Side-chain substitutions in a minibinder against pseudouridine synthase

The starting design is a 77-residue minibinder that lays two helices against pseudouridine synthase. All structures and outcomes here are computed predictions, and none has been measured.

Target sequence: MKELGKTSQKSVANAVASDQVSMIEIDDSAAGQRIDNFLLRVCKGVPKSHIYRILRSGEVRVNKGRVDAQYRLAHGDLVRVPPVRVARADEPAVNAPVPSAHFDILYEDEHLLVIDKPAGVAVHGGSGVAFGVIEQLRAARPQAKFLELVHRLDRETSGVLMLAKKRAALVNLHEQIRENRMDKRYYACVHGEWASDWGRRRAVKEPLHKYLLPDGERRVRVQPDGLPSHTIFNLVDRWPGYALLEAELKTGRTHQIRVHLAHLGLPIVGDAKYGDFALNKALARANAQPGLKRMFLHAYRLKLTHPASGETLQIEAPLPADCRRFVEQLAEMSAQPRESRGQAKQHEPQDNAQDDAKRGQPRNETGTHG

Starting design: MSEELRKRLKKELGHLAFDTQMAEDRYDEIIEDLFKAVKEIESEEKRRKISAKLKELDEIMEKMEEIIHEAQKVVAE

Here is the predicted structure of the unmutated complex.
Amino acid sequence: MKELGKTSQKSVANAVASDQVSMIEIDDSAAGQRIDNFLLRVCKGVPKSHIYRILRSGEVRVNKGRVDAQYRLAHGDLVRVPPVRVARADEPAVNAPVPSAHFDILYEDEHLLVIDKPAGVAVHGGSGVAFGVIEQLRAARPQAKFLELVHRLDRETSGVLMLAKKRAALVNLHEQIRENRMDKRYYACVHGEWASDWGRRRAVKEPLHKYLLPDGERRVRVQPDGLPSHTIFNLVDRWPGYALLEAELKTGRTHQIRVHLAHLGLPIVGDAKYGDFALNKALARANAQPGLKRMFLHAYRLKLTHPASGETLQIEAPLPADCRRFVEQLAEMSAQPRESRGQAKQHEPQDNAQDDAKRGQPRNETGTHG
Amino acid sequence: MSEELRKRLKKELGHLAFDTQMAEDRYDEIIEDLFKAVKEIESEEKRRKISAKLKELDEIMEKMEEIIHEAQKVVAE
């Protein structure tokens, strides 16, 4: 049997040659698909940025015409793909399946790159984890001469992560962090009661010490002779048994926010090391209300001085959809009376004992775009 | 000490402190995997001996951060 009988999309994907122009006729299996998604599938091993570049340059043609990345393929379309390098099964590391997690870019110029890191992805690969953020970004950017992490986030933390694209930018940005000239803000949802006599703002300066459990698990605890650490917590909103906090980082020690909140008796919802494990299990059930299957810790805002221009730069990452849904569920449950909303007649607001206890609007602006 | 030298020392120690922190993040992932592998050793005595050495290493890594911090304090006065 000859190879010309392969018409499935998998057969078409394997037919794209890296050193020659490819002509692909679209059949019913690909009709209706966006061309950018189609090219990402059939040009395996080609960086996503390269796919969009050849679309923007007009090197990709459909019926001899240029198309936008959003163009939807039609049956019978003839797609011209320029020479691209395609990963082969026998090639080393370059052909390895790099996780296709696509990082949202919040900001990029020639000096720095800022992404919205998803929860569950480490910033570095370890011996048991092949690919972190930095490895994936370097693989997607083979022409980059310099790309380094400026700071870190815990694996289960989501949000703003900054990389330097030049050594001079890295040096400048490190100086800003060391001198507390970079404003880092997080949202954390905690389990417990924010004490009414704490006001709306509380600083925690407890020193931190890293140690290992007998099984080798990394832990951190408050210890008087530990490394200096400083976090400021601001109350954003509260509900029975929960609070949404903004954390201002003044230092960046391992697990700092998590351990400082546990120290206050306000463990982060979903924290597998320092949290309420029974609550986490209950919240992770398929029908849980409220429900959450991650640690609710999100780096939502970074404010700094641009390392080259000297202008103020502020970058925001929106609260993830699952975290936003969790907050909405807490608000809905707190607003509902026992039998319904039948007690709508509010004679006196119950704001008398809480000092500055305002029901903040935990909705962060969804208009934050990269 | 001159202000220019102080500024330069703060800058260089800041680089060292940050690079050390990043390297220790990678160390933390390696050490966890090493403990997982040590559990697979059949000899209880070898498990105990290796685990003790890994704990000593972890204490040394923490001490290294403390020393860098102490140097930064001296420069800052």

On binder helix 1, Phe18 rests against the target's His174 and Ile177, and Phe35 against its Leu212, Asp215 and Gly216. Between them, the binder's Glu24, Asp25 and Asp28 form salt bridges with a basic target patch of Arg152, Lys210 and Arg218. Helix 2 runs past the target's Leu212, His209, Leu227 and Pro228. Each trial alters the running best, initially this design, and is compared with it.

1. What does K10R+D58A do? Predicted affinity hardly moves, so the starting design stays. On helix 2, Ala58 gives up the salt bridge from Asp58 to target Arg218 but still touches target Leu212, suggesting that this bridge is dispensable here. Neither lysine nor arginine at binder position 10 keeps a steady contact.

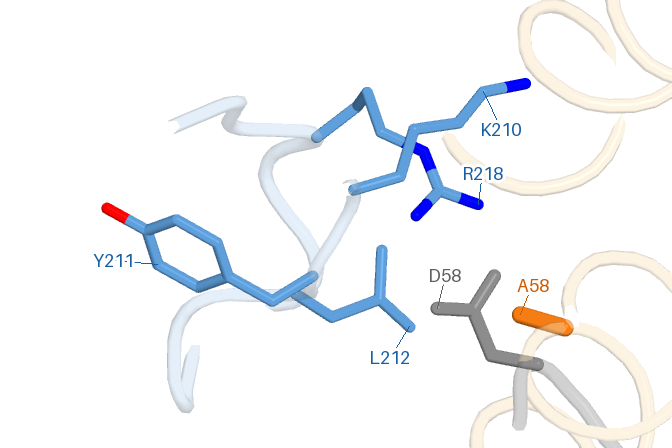
D58A is shown with the old side chain in gray, the new one in orange, and target Lys210, Tyr211, Leu212 and Arg218 in blue. The close-ups each come from a single predicted structure, whose polar contacts are dashed; the text counts only contacts that most of the models share.

2. How does H15Y+D28W fare? It scores below the running best and is dropped. Binder His15 only grazes target Val171, whereas Asp28 pairs with target Lys210 and Arg218. The variant cannot be placed reliably, so its contacts are unknown. A bulky, uncharged ring between basic side chains is a plausible cause, but neither substitution is tested alone.

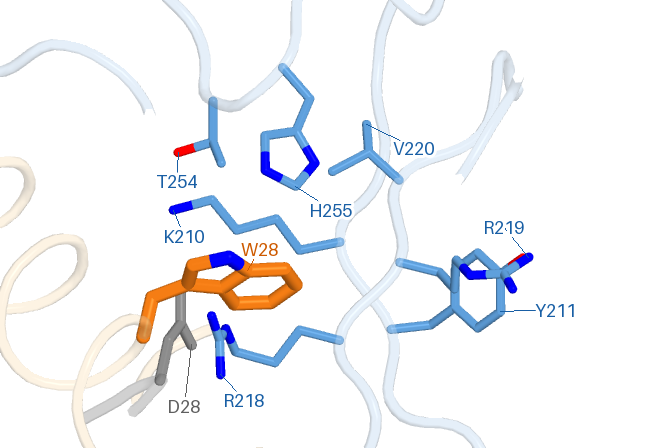
D28W is shown near target Lys210, Tyr211, Arg218 and Thr254.

3. Does F18M+K39A change predicted binding? Not appreciably, and neither substitution is kept. On helix 1, Met18 retains the contact of Phe18 with target His174 and trades target Ile177 for Arg178, so a flexible nonpolar chain may stand in for the ring. Ala39 loses the contact of Lys39 with target Asp215.

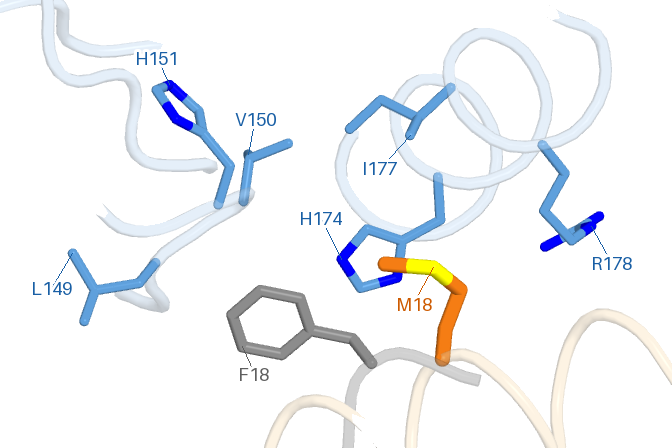
F18M appears beside target His174, Ile177 and Arg178.

4. What follows from E62V? The modelled interaction gets much stronger, making this the running best. On helix 2, Glu62 lies against target His209, while Val62 settles against Lys210 on the same target strand. Binder Glu66 gains a hydrogen bond to target His209, and binder His69 reaches target Leu227. Valine probably suits the hydrocarbon stem of lysine and avoids the cost of partly burying a charge.

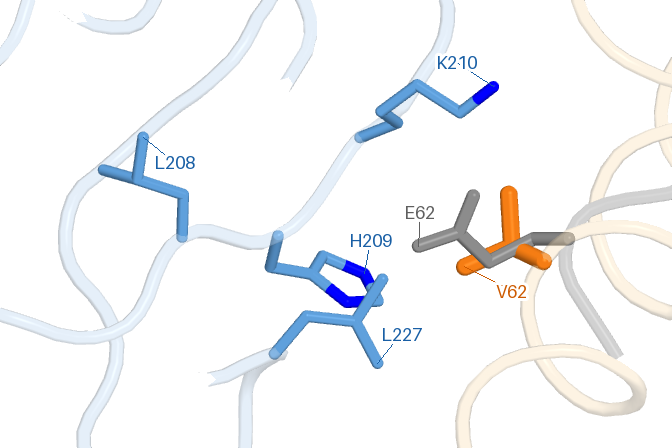
E62V is drawn with target Leu208, His209, Lys210 and Leu227.

5. With Val62 in place, what is the effect of E65Q? The design scores about level with the running best, so Glu65 stays. The neutral amide loses the salt bridge to target Lys210 but still leans on target Leu227. Charge at this helix 2 position seems to add little.

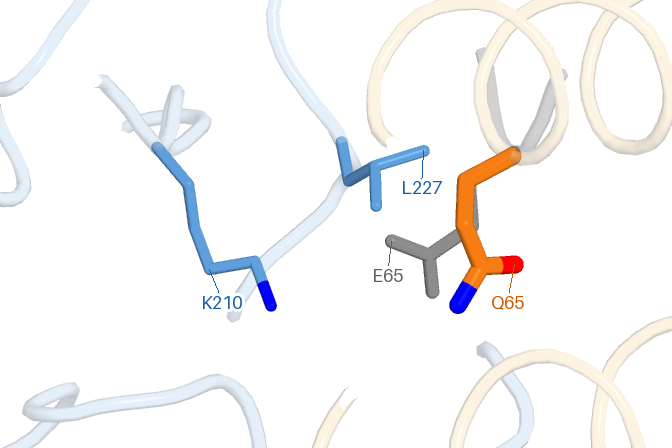
E65Q is shown with target Lys210 and Leu227.

6. And the same exchange next door, E66Q? Predicted affinity is essentially unchanged, and the substitution is set aside. The hydrogen bond from Glu66 to target His209 gives way to faint contact with target His209, Asp225 and Leu227, and binder Glu65 loses its bridge to target Lys210. Neither polar interaction appears essential.

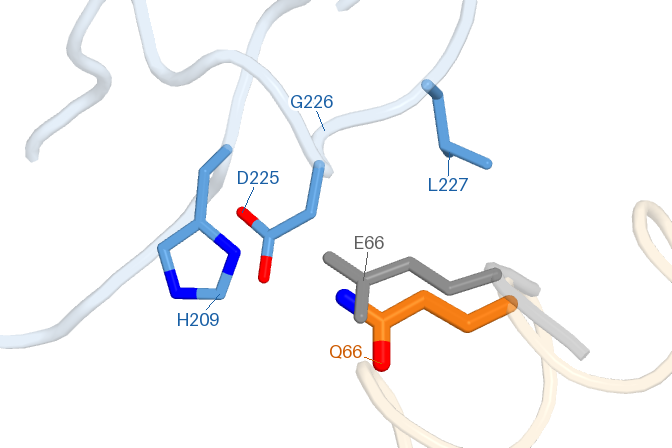
E66Q appears among target His209, Asp225, Gly226 and Leu227.

7. How does Y27K+E66L compare? It is predicted to improve binding, and both substitutions join the running best. Leu66 exchanges the hydrogen bond to target His209 for packing against the target loop at Gly226 and Leu227. On helix 1, Tyr27 only brushes target Arg218, whereas Lys27 puts a like charge near it, and binder Glu24 gains a bridge to that arginine. The nonpolar packing is a likely source of the gain, though the pair is not separated.

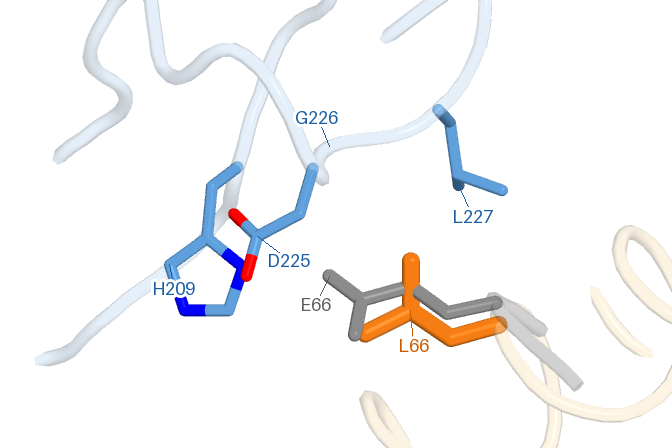
E66L is drawn with target His209, Asp225, Gly226 and Leu227.

8. What happens with F18Y+R26V? Predicted affinity decreases, so the running best stands. Tyr18 keeps the ring's contacts with target His174, Ile177 and Arg178 and adds a hydrogen bond to the backbone of target Val150. Val26, like Arg26, only skims target His124. Binder Ile31 gains contact with target Leu212, but binder Glu24 loses its bridge to target Arg218, and binder Glu29 its packing against target His124. These losses, or the cost of burying a hydroxyl, may outweigh the new bond.

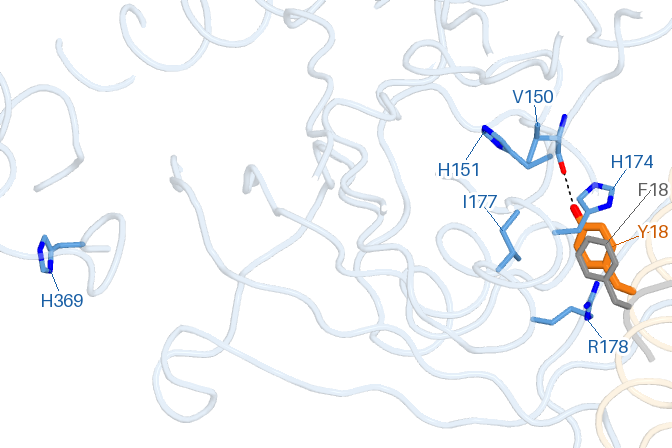
F18Y is shown near target Val150, His174, Ile177 and Arg178.

9. Does lengthening two helix 1 acids, D25E+D28E, make a difference? The modelled interaction stays about as strong, and the pair is not adopted. Glu25 bridges to target Arg152, where Asp25 pairs with target Lys210. Glu28 preserves the bridges to target Lys210 and Arg218 and adds packing, but binder Glu24 loses its own bridges to them. The acids seem mainly to redistribute their partners.

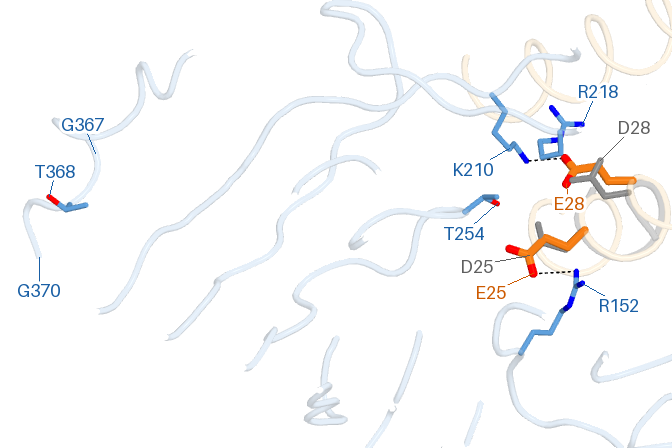
D25E+D28E appears with target Arg152, Lys210, Arg218 and Thr254.

10. Where does Q21E+L66R rank? It scores below the running best and is discarded. On helix 1, Gln21 hydrogen-bonds to the backbone of target Gly252, while Glu21, which lacks the amide donor, hardly reaches it. Arg66 abandons the packing against target Gly226 and Leu227 for a salt bridge to target Asp225, and binder Asp25 gains one to target Arg152. The new charge pairs apparently fail to repay the losses, though either substitution could be responsible.

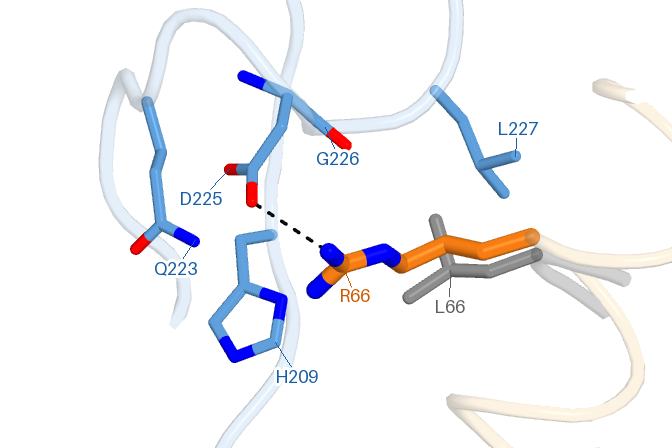
L66R is drawn beside target His209, Asp225, Gly226 and Leu227.

11. What comes of D25E+E29D? The pair is computed to be favorable and is carried forward. Glu25 still lies against target Arg152 but lacks the contact of Asp25 with target His369 and its bridge to target Lys210. The shorter Asp29 keeps the bridge to target Arg152 and stops packing against target His124. The binder also shifts on the target, and the contacts alone do not explain the gain.

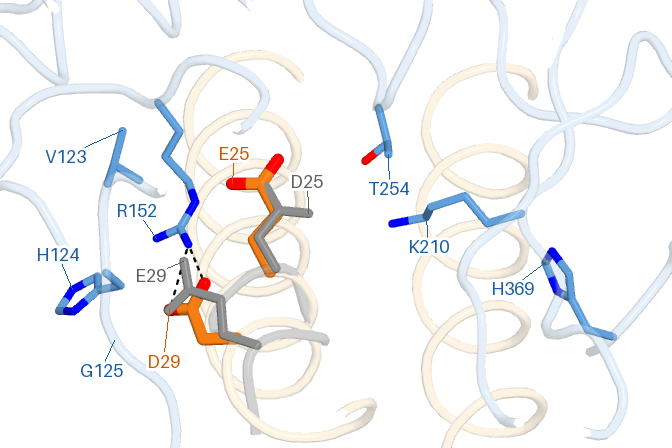
D25E+E29D is shown with target His124, Arg152, Lys210 and His369.

12. How does the design respond to I30H+D33S? Predicted affinity holds steady, leaving the running best as it is. On helix 1, Ile30 just grazes target Ser127, whereas His30 fits against target Gly126 and Ser127 and hydrogen-bonds to that serine's backbone and side chain. Ser33, like Asp33, stays at the fringe of this loop. The binder shifts and its Ile31 meets target Leu212. The new hydrogen bonds may merely replace bonds to water.

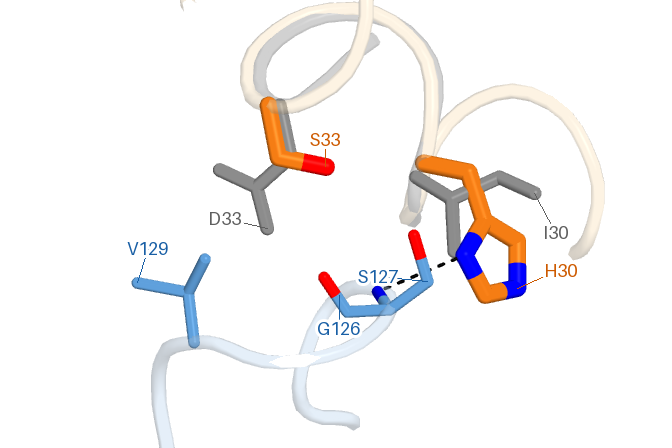
I30H+D33S appears beside target Gly126, Ser127 and Val129.

13. What does D58S+L66A do to the modelled interaction? It gets much weaker, and the pair is rejected. Ser58 still touches target Leu212 but loses the bridge to target Arg218, while Ala66 retains only a trace of the leucine's packing, at target Leu227. The binder shifts, gaining polar contacts elsewhere but parting its Met22 from target His174 and its Glu24 from target Arg218. Since alanine at binder position 58 is tolerated in trial 1, losing Leu66 is the likelier cause, although that trial has a different background.

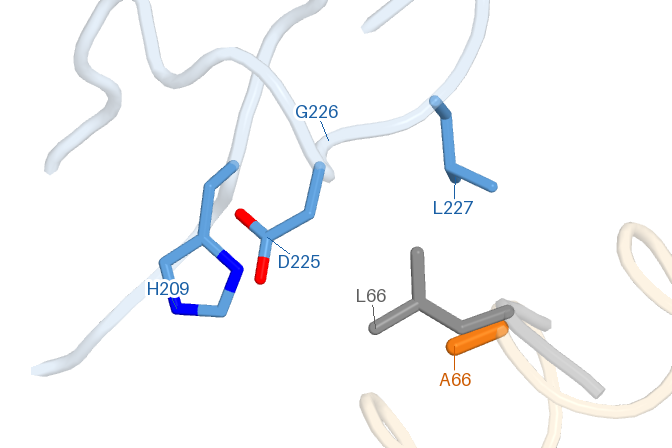
L66A is drawn with target His209, Asp225, Gly226 and Leu227.

14. What is the result of H15A+H69Y? It is computed to be roughly neutral and is not kept. Ala15 touches target Arg178 as His15 does, and Tyr69 covers target Leu227 and Pro228 as His69 does. Binder Met22 loses contact with target His174, but the preserved packing may explain why so little changes.

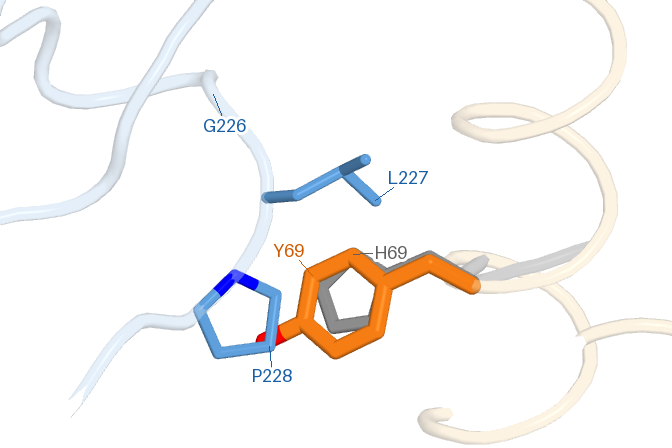
H69Y is shown near target Gly226, Leu227 and Pro228, with the old binder overlaid on the new pose.

The overall best is the design from trial 11, which carries D25E+Y27K+E29D+E62V+E66L. It scores far above the start, and its interface is predicted with confidence.

Final design: MSEELRKRLKKELGHLAFDTQMAEERKDDIIEDLFKAVKEIESEEKRRKISAKLKELDEIMVKMELIIHEAQKVVAE

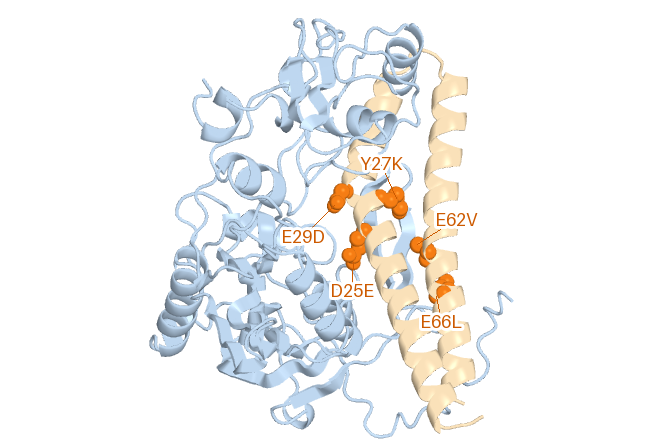
The final complex is shown with the target in pale blue, the binder in pale orange, and side chains that differ from the start as orange spheres.

Against this target, the predictions favor nonpolar side chains on binder helix 2. The clearest case is Val62 against target Lys210, the only gain traced to a single substitution. Leu66 against target Gly226 and Leu227 is supported by paired substitutions, and binder position 69 accepts either a histidine or a tyrosine ring.

On helix 1, the favored design has acids at positions 24, 25, 28 and 29 facing target Arg152, Lys210 and Arg218. Around them, binder Phe18 and the unvaried Phe35 supply nonpolar packing, and binder Gln21 offers an amide to the backbone of target Gly252.

Judging from paired substitutions only, the predictions advise against a bulky ring at binder position 28, arginine or alanine at 66, an acid at 21, and tyrosine at 18 together with valine at 26. An added hydrogen bond or salt bridge does not by itself promise higher predicted affinity, especially when it displaces nonpolar packing.